Mutations at a Nanobody Interface on an ATP Synthase Subunit Domain

Target, the ATP synthase F1 complex delta/epsilon subunit N-terminal domain-containing protein from Candidatus Levybacteria (possibly one domain of it): MKPKLNSRTISVVIKNKDGVVFEGDAKALTSINEKGIFDVLPLHENFVSVVRDFIRIHKANGTSQDIKIGEGVIKVIQNKVNVYVGFRA
Starting binder, a nanobody of 124 residues: QVKLEESGGGLVQAGGSLRLSCAASERLSERDAVAWFRQAPGAEREFVAVIRLSIDLTYYADSVKGRFTISRDNAKVTVYLQMNNLKREDTAVYFCAVIRNRRGLSLADDYDYWGQGTQVTVSS

Predicted structure:
């Protein structure tokens, strides 16, 4: 039996065409897609979606960081979160 | 089989405040999200605010941002909606709702469990 509670963070990498915009661990990520506001928690199912307007990173220390974006794509595999932003509205 | 009970509604003058409570019949998971929706007569249910219980992730509809605060009390396993600077357009039945295992937080159709609602009426 593997303890699921050992993973309390997601590993986030956000890139644009020029390189890495953000890289780090987080408790959660929040953004907006065509269905509205959503979040990504550790151990959620795999997920691919568009994202727009912002990526909010919820850090382990209880603070958050907003990264303004145009449009992008988020891909979540287990606890690895990759976001490619390269669009401007 | 989670049952939700709202309380704290009533009649209040514009500019006033109310605090709504949502009590669950059983313990909620840290992975659950709890939201408030509201419905004015003749309108569809409208998203108001949500909290993801795991780390107190909160989000608000633009119409209430800065005036309303969603929070919880771990000792009571109760979720609150503090409503300040109330306006006539805030008049509605307020519902609490719970969602499990979904990322989307603002669509009423995605919520699994609903309370019966509590009336909030804002007079001039």
């Amino acid at each position: 039996m593997k303890p699921k509670l050992n993973s309390r963070t997601i590993s986030v990498v956000i890139k644009n065409k020029d390189g890495v915009v953000f890289e780090g661990d987080a408790k959660a990520l929040t953004s907006i897609n065509e269905k509205g506001i959503f979040d990504v928690l550790p151990l959620h199912e795999n997920f691919v979606s568009v994202v727009r307007d912002f990526i909010r990173i919820h850090k382990a220390n209880g603070t958050s960081q907003d990264i303004k974006i145009g449009e992008g794509v988020i891909k979540v595999i287990q606890n690895k979160v990759n976001v490619y932003v390269g669009f401007r509205a | 089989q989670v049952k939700l009970e709202e309380s704290g509604g009533g009649l209040v003058q514009a500019g006033g405040s109310l605090r709504l409570s949502c009590a669950a019949s059983e313990r909620l998971s840290e992975r659950d999200a709890v939201a408030w929706f509201r419905q004015a007569p003749g309108a569809e249910r409208e998203f108001v605010a949500v909290i993801r219980l795991s780390i107190d992730l909160t989000y608000y509809a633009d119409s209430v941002k800065g005036r309303f605060t969603i929070s919880r009390d771990n000792a009571k396993v109760t979720v609150y909606l503090q409503m300040n600077n109330l306006k006539r357009e805030d008049t509605a039945v307020y519902f609490c709702a719970v969602i499990r295992n979904r990322r989307g937080l603002s669509l009423a159709d995605d919520y699994d469990y609903w309370g019966q609602g509590t009336q909030v009426t804002v007079s001039s």

Where does the nanobody sit? Its modelled site on the target combines strand residues, among them Lys27, Ala28, Ile37, Phe38, Asp39, Phe47 and His58, with loop residues Asn33, Lys35, Leu41, Pro42, Leu43 and His44. It is a mixed surface: greasy patches, exposed backbone and a few charges. Binder residues are numbered sequentially along the chain shown, not by an antibody scheme.

What holds the starting design there? In CDR1, binder Arg31 hydrogen-bonds to the backbone of target Pro42. In CDR2, Arg52 forms a salt bridge with Asp39 and rests on Leu41, Ile55 covers Lys27, Ala28 and His58, Leu57 meets His58, and Tyr59 meets Ile37. In CDR3, Arg103 reaches Phe38, Asp39, His44, Glu45 and Phe47, Leu105 pairs with Ile37 backbone to backbone, and Leu107 lies against Lys35.

How far can the answers be trusted? Every structure here, and every gain, loss or tie, is calculated rather than measured, and whether any design really binds is unknown. Each variant is compared with the reference, the best design so far, which at first is the starting design.

What does Leu57Ile + Leu105Asn do? Leu57, in CDR2, packs against target His58. Leu105, in CDR3, pairs with Ile37 through its backbone.

Prediction: the predicted effect is strongly negative, and the reference stays. The model no longer settles on a trustworthy pose, so there are no new contacts to read. The two mutations cannot be separated, and the contacts do not say which one matters.

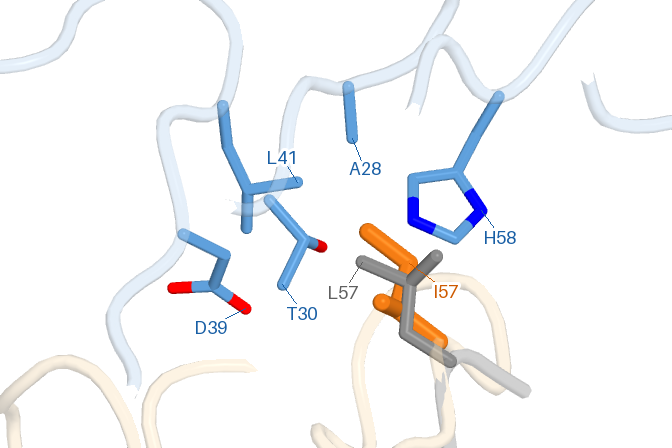
Close-up of Leu57Ile, old side chain gray and new one orange, with target residues Ala28, Thr30, Asp39, Leu41 and His58 in blue. Only one of the repeated predictions is pictured each time, with dashes for its possible hydrogen bonds; the description keeps to bonds found in a majority of the models.

What about Asp56Gly + Gly104Gln? Asp56, in CDR2, has no steady partner on the target. Gly104, in CDR3, only brushes Ile37 and Phe38.

Prediction: the predicted effect is positive, and both mutations enter the reference. Gln104 now hydrogen-bonds to target Asn33 and to the backbone of Gly36, and lies against Lys35. Gly56 still touches nothing. A likely reason is that a polar side chain at 104 can satisfy polar groups that glycine cannot reach, though the pair was tested together.

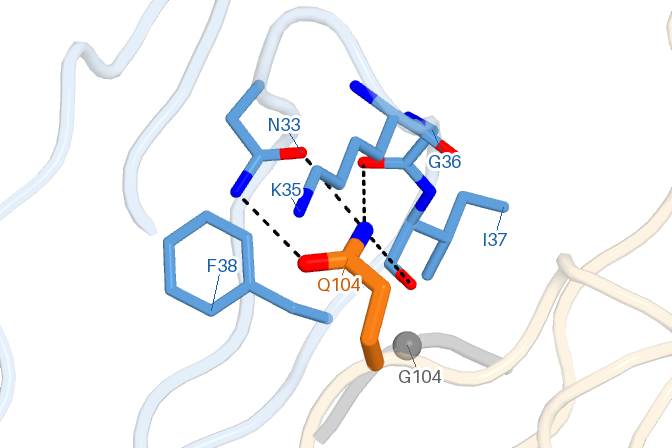
Close-up of Gly104Gln, with target residues Asn33, Lys35, Gly36, Ile37 and Phe38.

Can the reference take Ser54Asp + Leu57Arg + Ser106Tyr? Ser54 grazes Leu41, Leu57 packs on His58, and the Ser106 side chain hydrogen-bonds to the backbone of Ile37.

Prediction: strongly negative is the predicted effect, so the reference is unchanged. No reliable pose emerges. One possible reason is that the variant puts charge at 57, where a nonpolar side chain had met His58, but the other two mutations could be as much to blame.

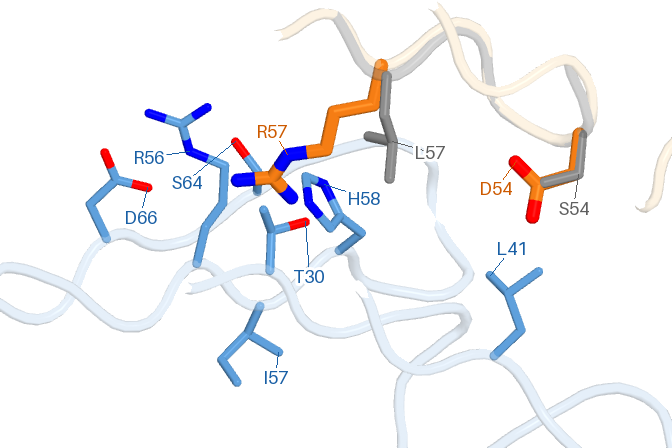
Close-up of Leu57Arg and Ser54Asp, laid onto the earlier design's pose, with target residues Thr30, Leu41, Arg56, Ile57, His58, Ser64 and Asp66.

How does Arg52Lys + Asn101His + Leu105His fare? Arg52 holds the salt bridge with Asp39 and packs on Leu41. Asn101 makes slight contact with His44, and Leu105 contributes its backbone bond to Ile37.

Prediction: the predicted effect is strongly negative, and nothing is carried forward. The binding pose becomes uncertain. Lysine keeps the positive charge at 52, so loss of charge there is not an available explanation; with three mutations at once, the cause stays open.

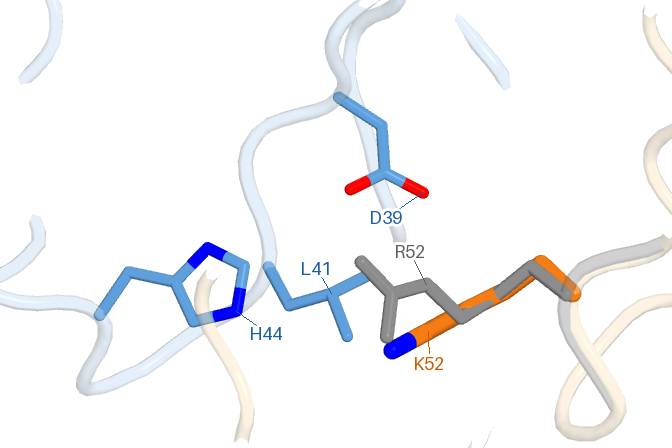
Close-up of Arg52Lys, laid onto the earlier design's pose, with target residues Asp39, Leu41 and His44.

And Tyr59Arg + Ser106Phe + Leu107Pro? In the current reference, Tyr59 hydrogen-bonds to target Thr30 and packs on Thr30 and Ile37. Ser106 bonds to the Ile37 backbone, and Leu107 covers Lys35.

Prediction: the predicted effect is neutral, and the reference stays as it is. Arg59 keeps the Thr30 bond and adds a salt bridge with Asp39, while Phe106 packs on Ile37. Against that, Pro107 loses its steady contact, and the backbone bond between Leu105 and Ile37 disappears. Gains and losses may simply offset each other.

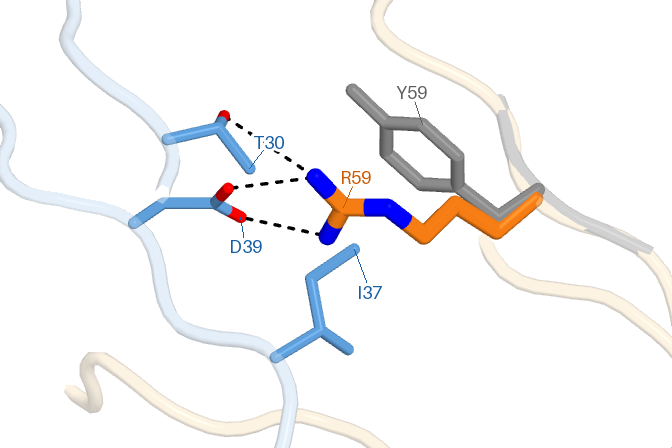
Close-up of Tyr59Arg, with the old binder laid onto the new pose and target residues Thr30, Ile37 and Asp39.

What follows from Arg31Ile + Arg52Gln + Tyr59Phe? Arg31 bonds to the backbone of Pro42, Arg52 bridges to Asp39 and packs on Leu41, and Tyr59 bonds to Thr30 while packing on Thr30 and Ile37.

Prediction: here the predicted effect is strongly negative; the reference does not move. The pose cannot be trusted. All three replacements remove charge or hydrogen-bonding ability, and the uncharged Gln52 cannot form a salt bridge with Asp39, which probably contributes.

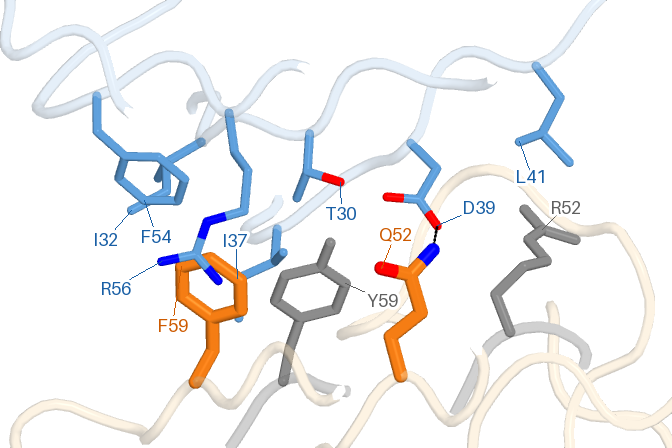
Close-up of Tyr59Phe and Arg52Gln, with target residues Thr30, Ile32, Ile37, Asp39, Leu41, Phe54 and Arg56.

Does Ser54Ala + Tyr59Arg + Gln104Met help or hurt? Ser54 barely meets Leu41, Tyr59 touches Thr30 and Ile37, and Gln104 bonds to Asn33 and the Gly36 backbone while packing on Lys35.

Prediction: the predicted effect is strongly negative, leaving the reference in place. Arg59 packs on Thr30, Ile37 and Phe54, this time without a salt bridge to Asp39. Met104 packs on Asn33, Lys35, Gly36 and Phe38, but its nonpolar side chain cannot replace glutamine's hydrogen bonds, a likely part of the cost.

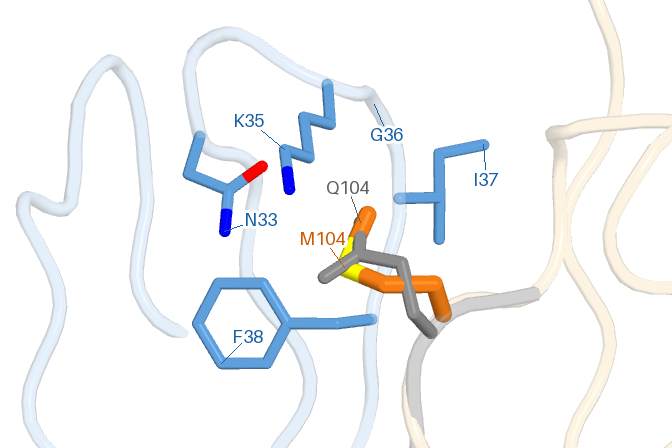
Close-up of Gln104Met, with target residues Asn33, Lys35, Gly36, Ile37 and Phe38.

What if the variant is Ser54Asn + Leu105Gly + Leu107Val? Ser54 has its faint contact with Leu41, Leu105 its backbone bond to Ile37, and Leu107 its packing on Lys35.

Prediction: a strongly negative predicted effect, and the reference is kept. With no dependable pose, the contacts cannot explain the drop. Two leucines shrink at once, so lost nonpolar bulk is a reasonable suspicion, no more.

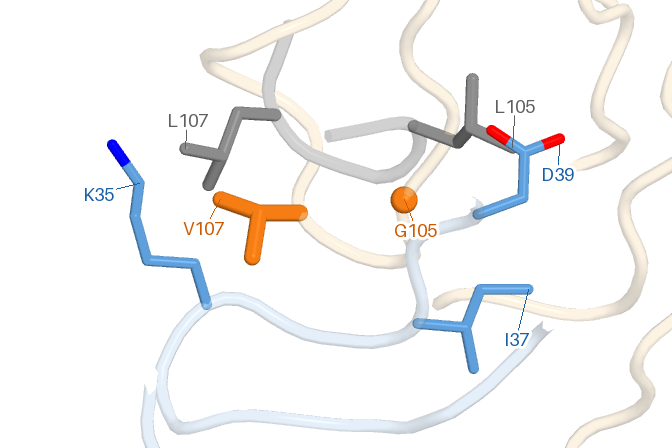
Close-up of Leu105Gly and Leu107Val, with target residues Lys35, Ile37 and Asp39.

How about Arg52Lys + Tyr59Lys + Ser106Thr? Arg52 pairs with Asp39 and packs on Leu41, Tyr59 bonds to Thr30 and packs on Ile37, and Ser106 bonds to the Ile37 backbone.

Prediction: the reference survives again, because the predicted effect is strongly negative. The model finds no confident arrangement. Lys59 gives up an aromatic ring beside Ile37, which may matter, but the contacts cannot divide the loss among three mutations.

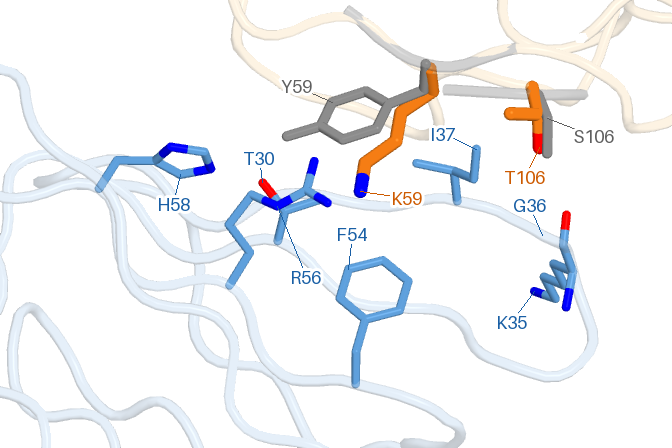
Close-up of Tyr59Lys and Ser106Thr, laid onto the earlier design's pose, with target residues Thr30, Lys35, Gly36, Ile37, Phe54, Arg56 and His58.

What does Gln104Trp do by itself? Gln104 bonds to Asn33 and to the backbone of Gly36, and packs on Lys35.

Prediction: the predicted effect is strongly negative, and the glutamine stays in the reference. Trp104 packs on Asn33, Lys35, Gly36, Phe38 and target Phe47, yet both of glutamine's hydrogen bonds are gone. This single mutation suggests that extra greasy contact does not repay lost polar bonds here.

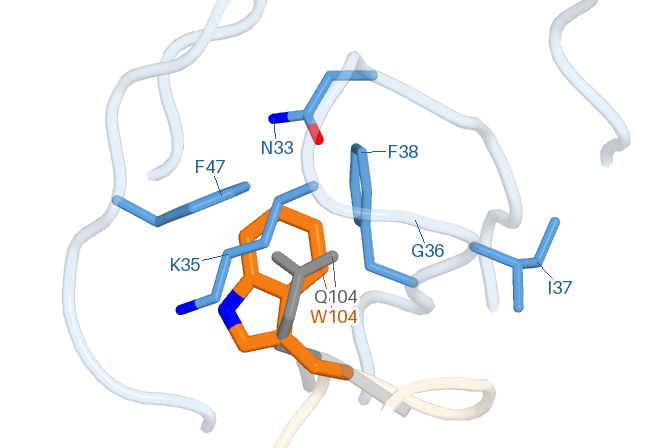
Close-up of Gln104Trp, with target residues Asn33, Lys35, Gly36, Ile37, Phe38 and Phe47.

And Ser106Asp alone? The serine side chain hydrogen-bonds to the backbone of Ile37.

Prediction: the predicted effect is negative, plainly though not drastically, and the reference keeps serine. Asp106 retains that bond and also packs on Gly36 and Ile37. Leu105 even gains packing on Ile37 and Asp39. The contacts listed do not explain the loss.

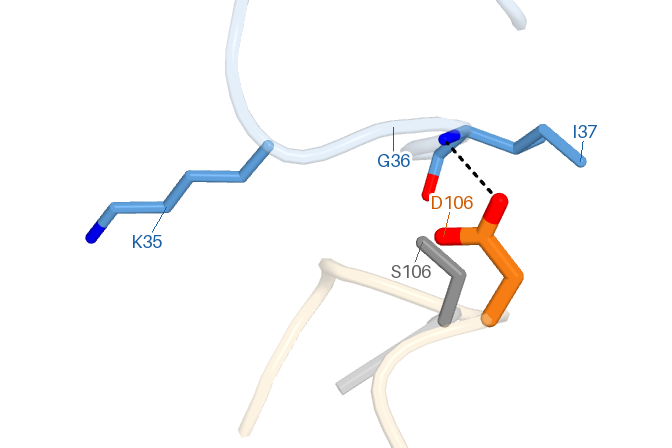
Close-up of Ser106Asp, with target residues Lys35, Gly36 and Ile37.

Is Arg52Thr + Arg102Asn tolerated? Arg52 bridges to Asp39 and packs on Leu41. Arg102, in CDR3, only skims Asp39 and His44.

Prediction: the predicted effect is strongly negative, so neither mutation is kept. Thr52 scarcely meets Asp39, and Asn102 has no steady contact. Arg103 also loses its bond to the Glu45 backbone, and Gln104 its bond to Asn33. The short, neutral threonine cannot replace the salt bridge, probably an important loss, though Arg102Asn may add to it.

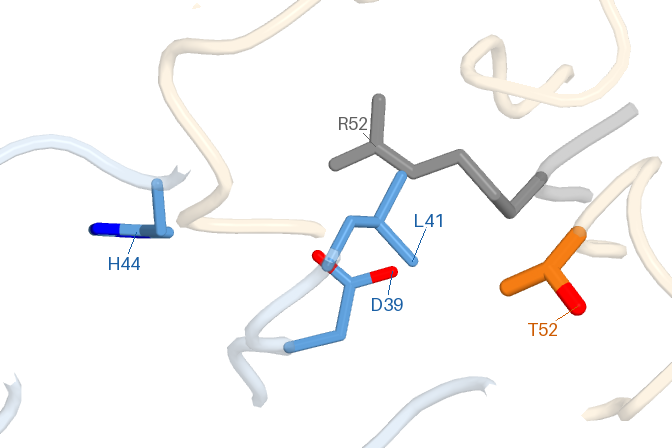
Close-up of Arg52Thr, with target residues Asp39, Leu41 and His44.

What comes of Arg31Tyr + Tyr59His + Gln104Val? Arg31 bonds to the Pro42 backbone, Tyr59 contacts Thr30 and Ile37, and Gln104 bonds to Asn33 and the Gly36 backbone.

Prediction: strongly negative, in terms of predicted effect, with the reference untouched. Tyr31 turns up against target Leu5, and neighbouring Glu30 now contacts Lys4 and Leu5. His59 gains a hydrogen bond to Asp39, but Val104 keeps only packing on Lys35. Nonpolar valine cannot make glutamine's side-chain bonds, a likely contributor among three.

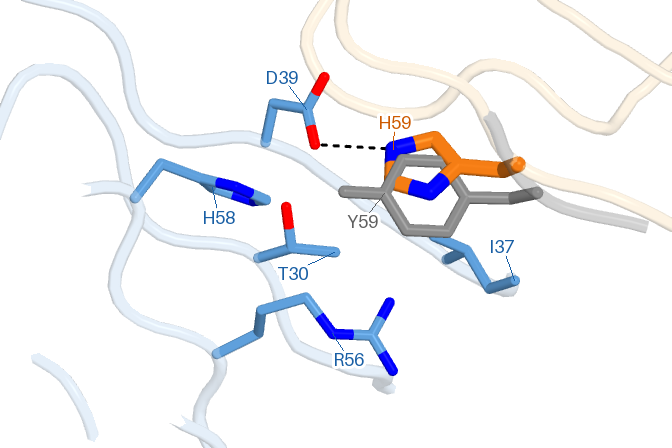
Close-up of Tyr59His, with target residues Thr30, Ile37, Asp39, Arg56 and His58.

Could Arg103Thr + Leu105Tyr work? Arg103 packs on Phe38, His44 and target Phe47, bonds to the backbone of Glu45, and pairs with Asp39 backbone to backbone. Leu105 has its own backbone bond to Ile37.

Prediction: the predicted effect is strongly negative, and the reference remains. Thr103 keeps the backbone bond to Asp39 and gains one to His44, but no longer reaches Phe47 or Glu45. Tyr105 packs on Ile37 and Asp39 and bonds to Asp39. Threonine's shorter side chain may cover too little, but the new tyrosine is an equal suspect.

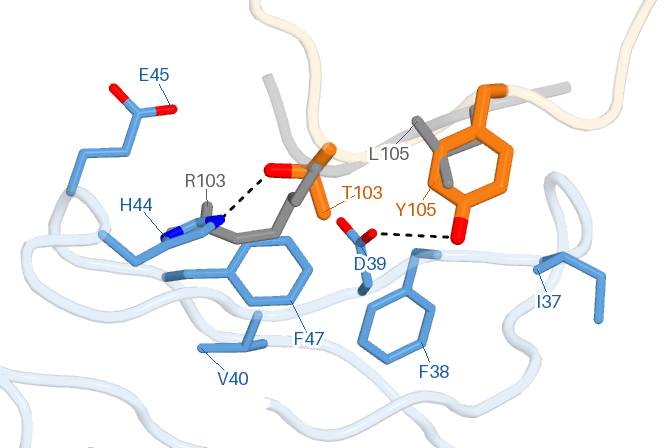
Close-up of Arg103Thr and Leu105Tyr, with target residues Ile37, Phe38, Asp39, Val40, His44, Glu45 and Phe47.

What about Asp32Tyr + Arg103Phe + Gln104Ser? Asp32, in CDR1, has no steady contact. Arg103 spans Phe38, His44, Glu45 and Phe47, and Gln104 bonds to Asn33 and the Gly36 backbone.

Prediction: the predicted effect is negative, and the reference is retained. Phe103 packs on His44, Glu45 and Phe47 and keeps the backbone bond to Asp39. Ser104 merely grazes Lys35, Ile37 and Phe38. Serine is probably too short to restore glutamine's polar contacts, though the three effects cannot be untangled.

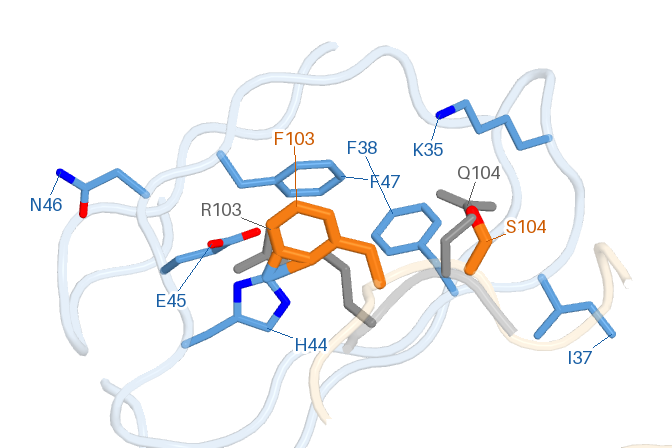
Close-up of Arg103Phe and Gln104Ser, with target residues Lys35, Ile37, Phe38, His44, Glu45, Asn46 and Phe47.

What does Ser106Gly do on its own? Ser106 still offers its side-chain bond to the Ile37 backbone.

Prediction: the predicted effect is positive, and Gly106 joins the reference. The serine bond vanishes, leaving slight contact with Lys35 and Ile37, and Tyr59 loses its contacts with Thr30. Binder Phe47, a framework residue, gains packing on Ile37. The contacts do not fully account for the gain; glycine's small size may suit this tight spot.

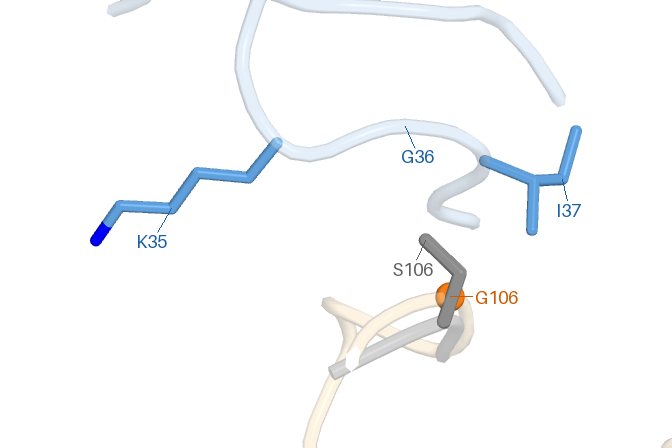
Close-up of Ser106Gly, with target residues Lys35, Gly36 and Ile37.

And Arg103Gly alone? Arg103 packs on His44 and target Phe47, bonds to the Glu45 backbone, and pairs with Asp39 backbone to backbone.

Prediction: the predicted effect is negative, and arginine stays in the reference. Only the backbone bond to Asp39 survives at this position, and Arg31 also stops packing on Leu41. Glycine has no side chain to cover His44 and Phe47, the likeliest reason for the loss.

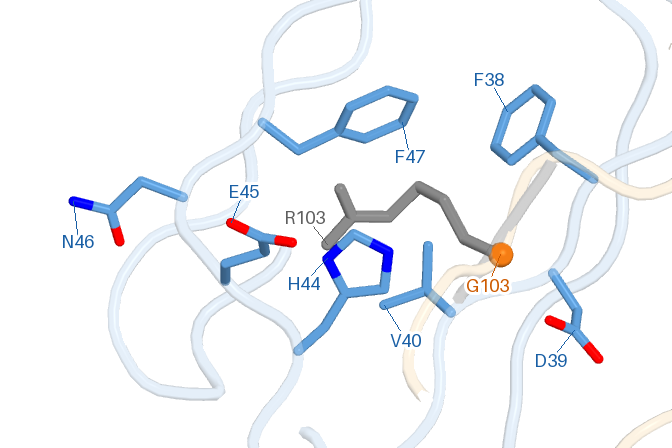
Close-up of Arg103Gly, with target residues Phe38, Asp39, Val40, His44, Glu45, Asn46 and Phe47.

Does Arg52Asn + Leu105Met hold up? Arg52 bridges to Asp39 and packs on Leu41, while Leu105 pairs with Ile37 through its backbone.

Prediction: the predicted effect is strongly negative; the reference is not replaced. No confident pose is available to compare. Neutral Asn52 cannot form the salt bridge with Asp39, a probable part of the cost, but the effect of Met105 cannot be isolated.

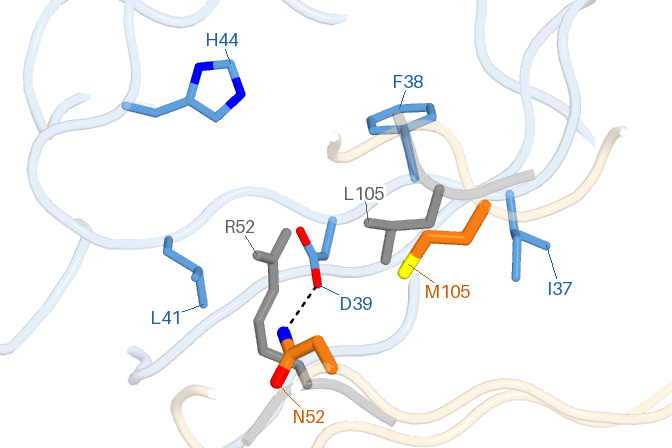
Close-up of Leu105Met and Arg52Asn, with target residues Ile37, Phe38, Asp39, Leu41 and His44.

What of Ile55Met + Arg103Lys + Gln104Asp? Ile55 packs on Lys27. Arg103 covers His44 and Phe47 and bonds to the Glu45 backbone. Gln104 bonds to Asn33 and to the backbone of Lys35, Gly36 and Ile37.

Prediction: the predicted effect is positive, and all three mutations enter the reference. Met55 still packs on Lys27. Lys103 covers Phe38, His44 and Phe47, giving up the Glu45 bond. Asp104 keeps its bond to Asn33 and adds a salt bridge with Lys35. That pairing of opposite charges is a plausible source of the gain, though no variant isolates it.

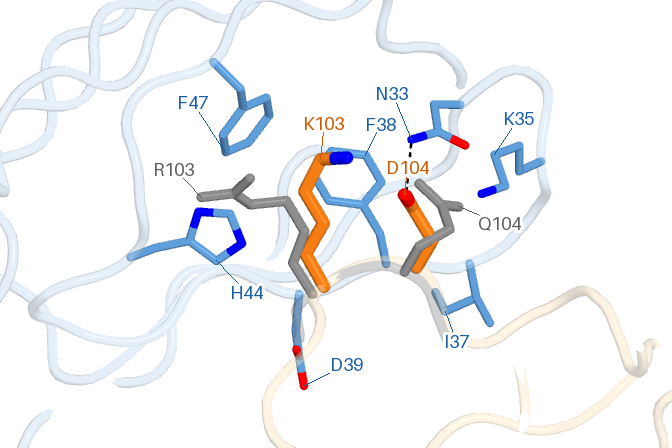
Close-up of Arg103Lys and Gln104Asp, with target residues Asn33, Lys35, Ile37, Phe38, Asp39, His44 and Phe47.

Which design is best overall? It is this last reference, which carries Ile55Met, Asp56Gly, Arg103Lys, Gly104Asp and Ser106Gly relative to the start. Its predicted effect against the starting design is strongly positive, and its modelled interface is confident.

Best design: QVKLEESGGGLVQAGGSLRLSCAASERLSERDAVAWFRQAPGAEREFVAVIRLSMGLTYYADSVKGRFTISRDNAKVTVYLQMNNLKREDTAVYFCAVIRNRKDLGLADDYDYWGQGTQVTVSS

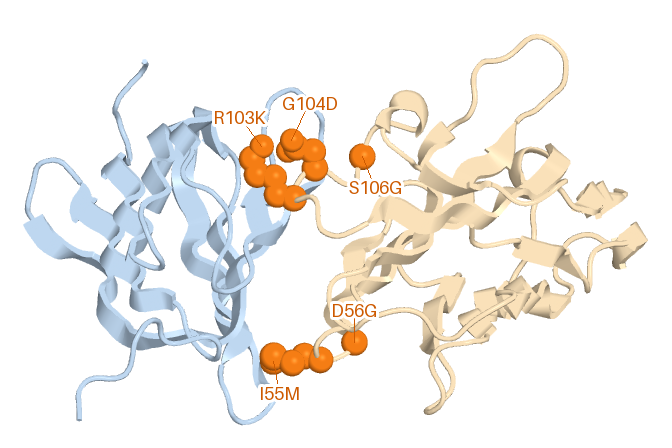
The whole final complex, target pale blue and binder pale orange, with the side chains that differ from the start as orange spheres.

What does this target want from a binder? The predictions favor arginine at 52, facing Asp39 and Leu41. Lysine, glutamine, threonine and asparagine all accompany strong losses there, though always alongside other mutations. Leucine is favored at 105, next to Ile37, and at 57, next to His58; every replacement tried at either position falls in a strongly negative variant, again never alone.

What suits the rest of CDR3? Position 104 favors a polar side chain that can reach Asn33 and the Lys35 region: glutamine and then aspartate appear in improved designs, while tryptophan alone is strongly negative, and methionine and valine appear only in losing combinations. Position 103 needs a side chain long enough to cover His44 and Phe47. Lysine appears in the best design, and glycine alone is unfavorable. At 106, glycine is favored and aspartate is not, for reasons the contacts leave partly open.

What is less settled? Tyr59 is kept, yet arginine there appears in both a neutral and a strongly negative variant. Arg31, bonding to the Pro42 backbone, is best left alone, since both variants that change it do poorly, but neither tests it by itself. Broadly, the predictions favor matching charge to Asp39 and Lys35, keeping leucines over the greasy strand, and avoiding the exchange of hydrogen bonds at 104 for nonpolar bulk.